Engineer: The target is a Rap1a immunity protein domain-containing protein from Brevundimonas: MILAAMMATALLGADLSDMPTESAADLQCMGLLAVAIDDPAASEELKQQYTGGMMYYLGRLEGRDPARNWIGRMLEYTDSTPVQQVRSHSQRCGQELIAKGQEIFTQLDRQP

The starting design is an 80-residue minibinder: QKILKKLLKQLKELLEEVKKKKKNGEGDEEDLDENEAAVRKQIEIVEYYIDKGKDDEDPETKKLIAKVEWFIANMPLILM

What does the site look like?

Analyst: It is mostly helical. The binder's third helix lays W70 against target L97, I98, G101 and F105, L77 against target L32, L33 and Y50, and I78 over target G94 and Q95. Its second helix hydrogen-bonds to target Q91 and Q95. All structures and binding effects here are computed, so they are plausible guesses rather than measurements.

Engineer: What does K67I+L77G+I78Y do?

Analyst: It is predicted to bind far more weakly. Originally K67 meets target F105, L77 covers a hydrophobic patch, and I78 lies over target G94. The mutant cannot be placed reliably, so its contacts are unknown. Glycine may leave the patch bare and tyrosine may crowd its neighbours. The starting design remains the current lead.

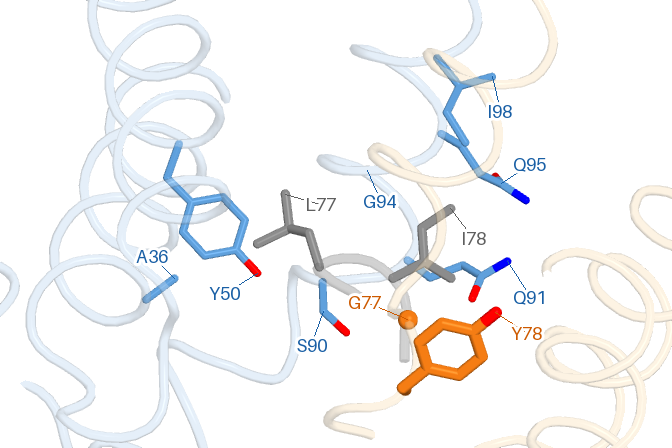
I78Y and L77G overlaid on the earlier pose near target Y50, G94 and Q95, with old side chains gray, new ones orange and target residues blue. Each close-up shows one of several predicted models, with close polar atoms joined by dashes; a bond that most other predictions lack is treated as absent in the text.

Engineer: And N74M?

Analyst: A predicted gain, making this the current lead. Asparagine touches only target I98, whereas methionine also reaches Q49, Y50 and L97. A longer, flexible nonpolar side chain probably fills this largely hydrophobic space between target helices better.

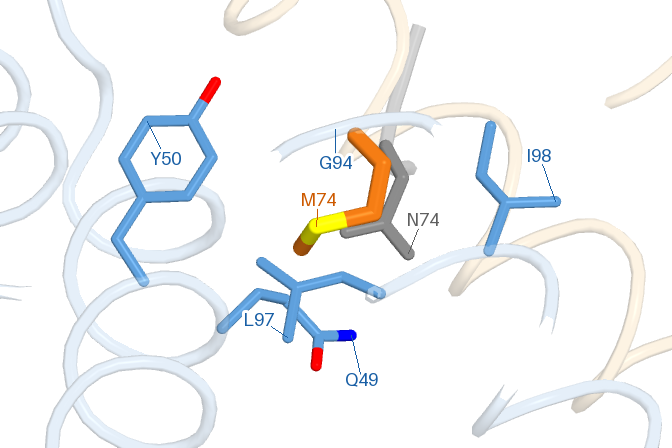
N74M beside target Q49, Y50, L97 and I98.

Engineer: How about D31F+E34D+N35F?

Analyst: That mutant is predicted to bind much worse. Binder E34 and N35 lose their hydrogen bonds to the target's Q91 and Q95 patch. The phenylalanines rest against these glutamines, and the shorter aspartate makes no lasting contact. Lost polar pairing is a plausible cause, though no substitution is isolated.

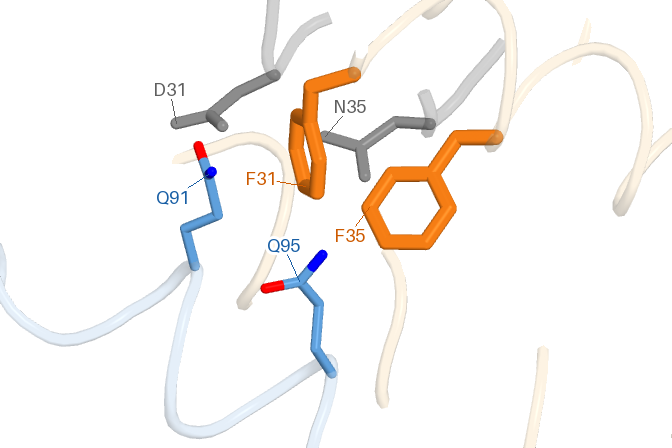
D31F and N35F beside target Q91 and Q95.

Engineer: What happens with D31E+N35H+F71G+L77Q?

Analyst: A large predicted loss. Binder E31 and H35 still reach target Q91, but G71 only grazes target I98, and Q77 gives up leucine's contacts with target L32, L33 and Y50. A polar amide probably suits that patch poorly, and glycine may also loosen the helix.

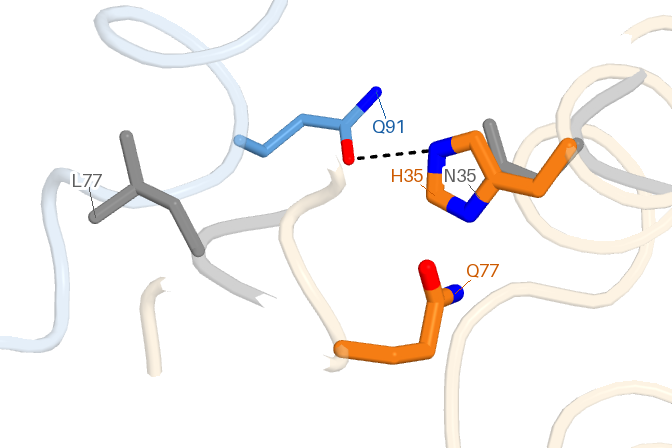
L77Q and N35H with target Q91, the old binder overlaid on the new pose.

Engineer: And E34Q+K67T+W70F+I78L?

Analyst: Predicted binding is far weaker. Binder Q34 adds a hydrogen bond to target Q95, but T67 loses the salt bridge to target D109. F70 lacks tryptophan's ring NH and its bond to the backbone of target L97, while L78 loses the backbone bond to target S90. Any of these losses could contribute.

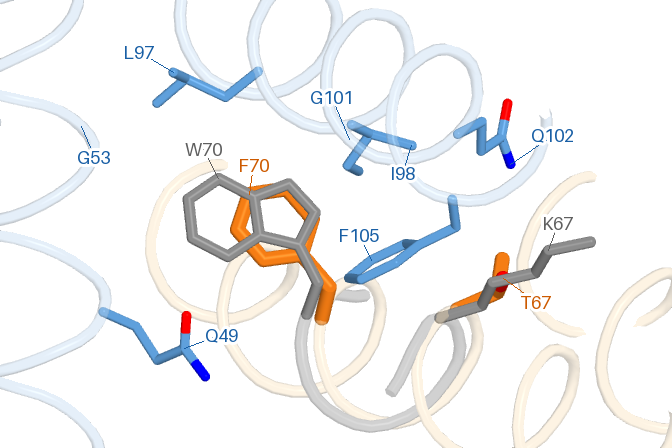
W70F and K67T near target L97, I98, Q102 and F105.

Engineer: What about N35Y?

Analyst: Predicted binding is about the same, so the current lead stays. Tyrosine hydrogen-bonds to target Q91 and Q95, as asparagine does. A ring apparently fits here, at least when it carries a polar group.

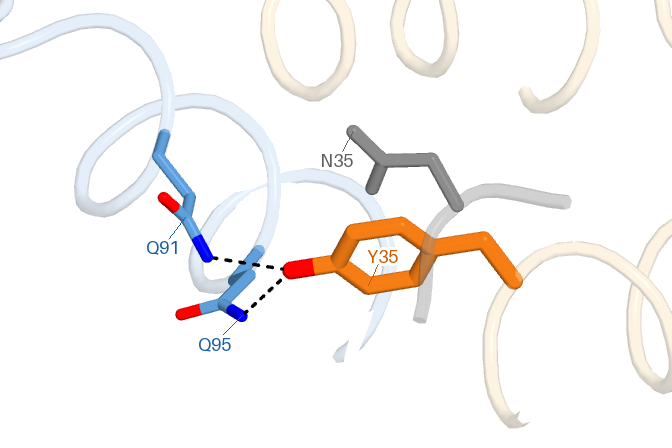
N35Y beside target Q91 and Q95.

Engineer: How does N35R+E69K+I78E fare?

Analyst: It is predicted to bind much more weakly. K69 turns a like-charge encounter with target E45 into a salt bridge, but R35 loses the hydrogen bonds to target Q91 and Q95. E78 loses the backbone bond to target S90 and brings a charge against G94 and I98, where shedding water is probably costly.

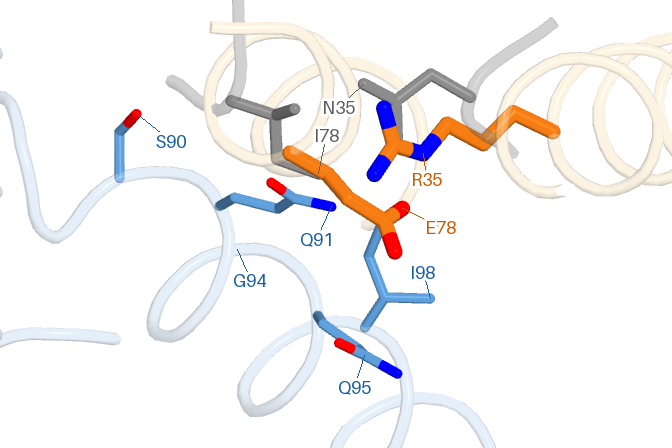
I78E and N35R near target S90, Q91, G94, Q95 and I98.

Engineer: And E60K+K63R+L64F?

Analyst: This mutant is predicted to bind more tightly and becomes the current lead. Position 60, previously out of contact, now brushes target D109 and Q111. R63 trades lysine's salt bridge with target D109 for light contact with F105, L108 and D109, and neither residue at 64 touches the target consistently. These contacts don't explain the gain, though extra positive charge near target D109 may help.

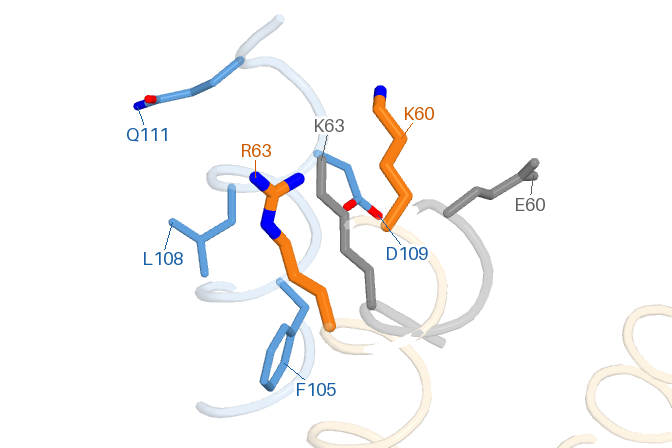
K63R and E60K near target F105, L108, D109 and Q111.

Engineer: What does K67H do?

Analyst: It is predicted to bind better and is carried forward. Histidine keeps lysine's contact with target F105 and adds packing and a hydrogen bond with Q102. A compact polar ring seems to suit a spot bordered by an aromatic ring and an amide.

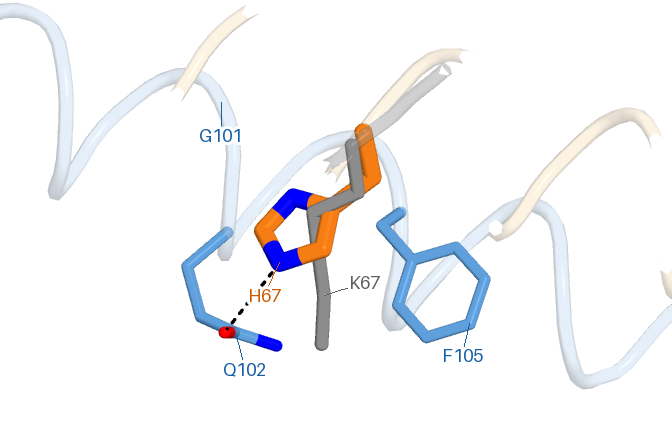
K67H beside target G101, Q102 and F105.

Engineer: What about A38Q+E69K+P76K+M80A?

Analyst: A predicted gain, and all four enter the current lead. Q38 hydrogen-bonds to target Q95, which alanine does not reach. Position 69 goes from grazing target Q49 to a salt bridge with E45, and 76 from grazing target Y50 to resting on L46. A80 gives up methionine's packing against target A36 and R87 but bonds to R87 through its backbone. The credit cannot be divided from this mutant.

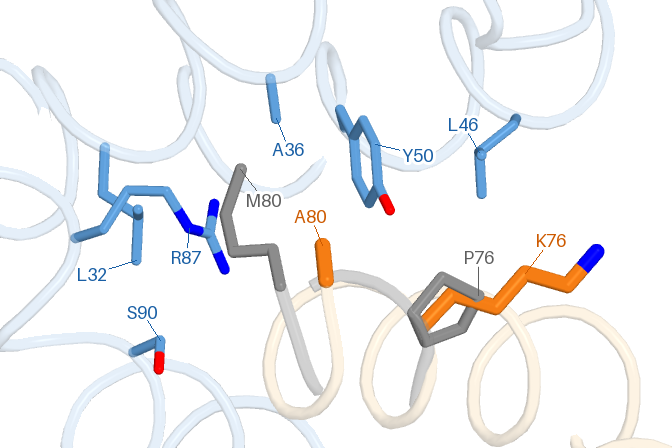
M80A and P76K near target A36, L46, Y50 and R87.

Engineer: And E34Q+A73I+M74L?

Analyst: It is predicted to bind worse. Q34 adds a hydrogen bond to target Q95 and I73 adds packing against target Y50, but L74 keeps only target L97 and I98, losing Q49 and Y50. Branched leucine may lack methionine's reach, although the other substitutions could share the blame.

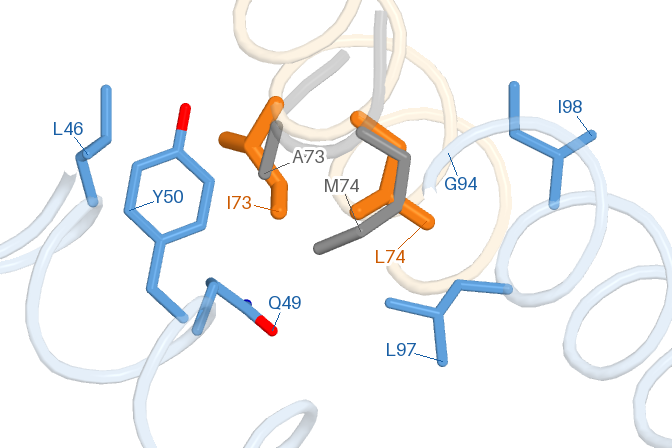
M74L and A73I beside target Q49, Y50, L97 and I98.

Engineer: How about K21Q+E30A+D33E+F71V?

Analyst: The prediction is essentially unchanged, and the current lead stands. Positions 21, 30 and 33 have no stable target contact before or after. Valine only skims target I98, where phenylalanine sits against it, suggesting that the large ring is dispensable.

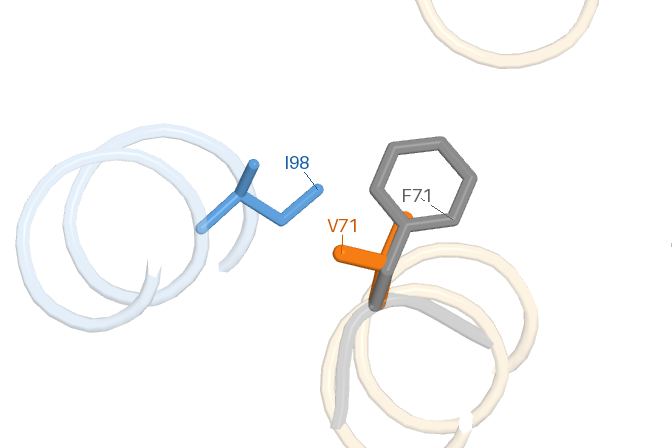
F71V beside target I98.

Engineer: What happens with K69E?

Analyst: It is predicted to bind about equally well, so K69 stays. Restoring glutamate removes the salt bridge to target E45 and leaves a glancing contact with Q49. That bridge therefore seems to contribute little, perhaps because water competes for the charges.

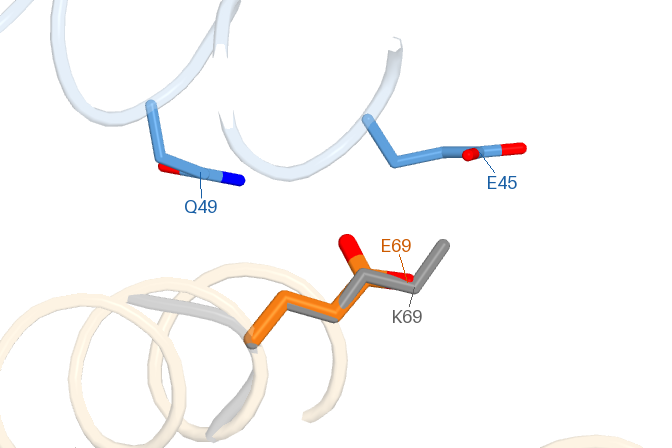
K69E near target E45 and Q49.

Engineer: And K76A?

Analyst: No appreciable change is predicted, and K76 is retained. Alanine touches target L46 as lysine does, so lysine's length and charge appear unnecessary.

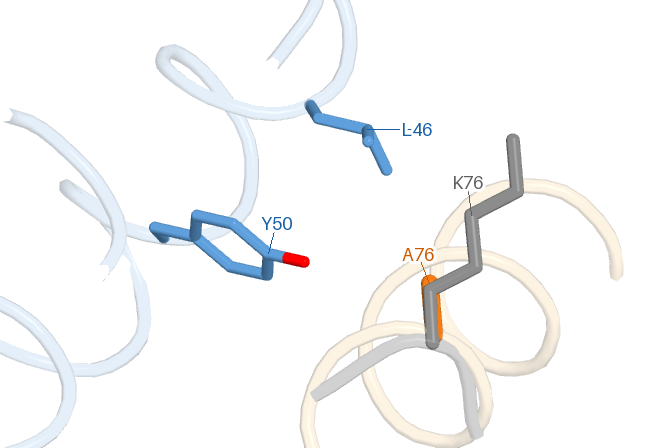
K76A near target L46 and Y50.

Engineer: What about Q38N?

Analyst: Predicted binding holds level, and the current lead keeps Q38. The shorter amide still hydrogen-bonds to target Q95, so either length seems to serve.

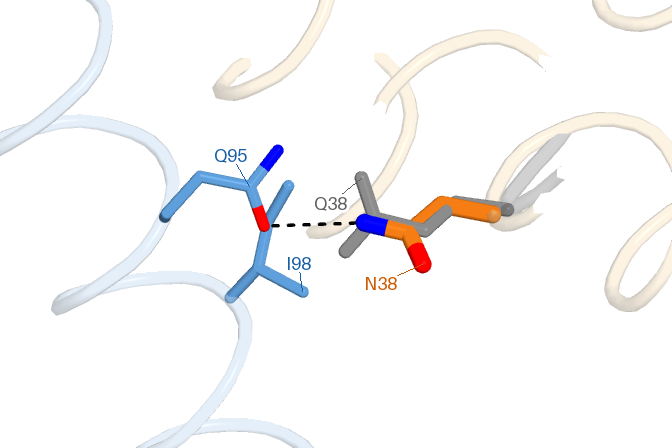
Q38N near target Q95 and I98.

Engineer: And K69R?

Analyst: It is predicted to bind much like the current lead and is not adopted. Arginine preserves the salt bridge to target E45. With lysine, glutamate and arginine faring alike, this position looks permissive.

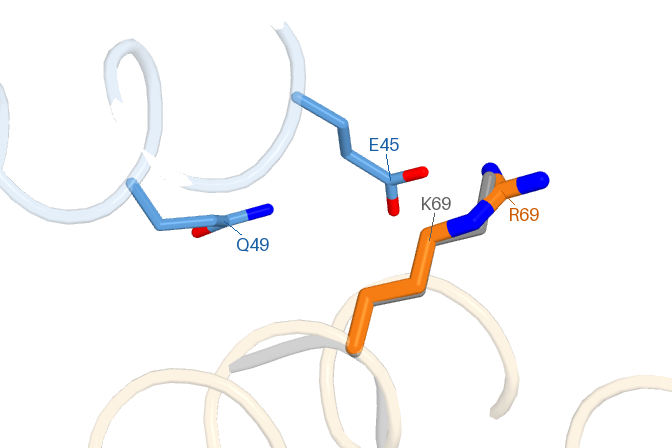
K69R near target E45 and Q49.

Engineer: Which design is best overall?

Analyst: The one carrying A38Q+E60K+K63R+L64F+K67H+E69K+N74M+P76K+M80A, predicted to bind far more tightly than the start: QKILKKLLKQLKELLEEVKKKKKNGEGDEEDLDENEAQVRKQIEIVEYYIDKGKDDEDPKTKRFIAHVKWFIAMMKLILA

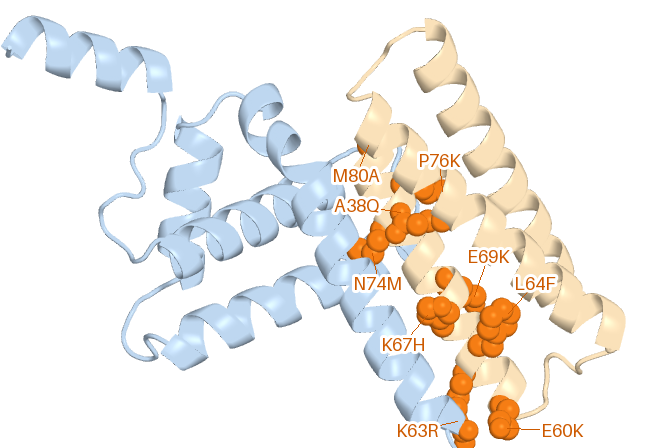
The final complex, with the target pale blue, the binder pale orange and side chains that differ from the start as orange spheres.

Engineer: What does this target want from a binder?

Analyst: The predictions favor a nonpolar core on the third helix with polar edges. The clearest evidence is for flexible methionine at 74, spanning target Q49, Y50, L97 and I98, and histidine at 67, meeting target Q102 and F105. They also favor keeping binder W70, L77 and I78, though these change only alongside other substitutions.

Around that core, they favor hydrogen-bonding side chains at 34, 35 and 38 facing target Q91 and Q95, and binder K60, R63 and F64 as a group near target F105, L108 and D109. Positions 69, 71 and 76 allow some latitude. The combinations to avoid, by these predictions, put glycine or glutamine at 77, put charge or a bulky ring at 78, or strip hydrogen bonds from 34, 35 or 70.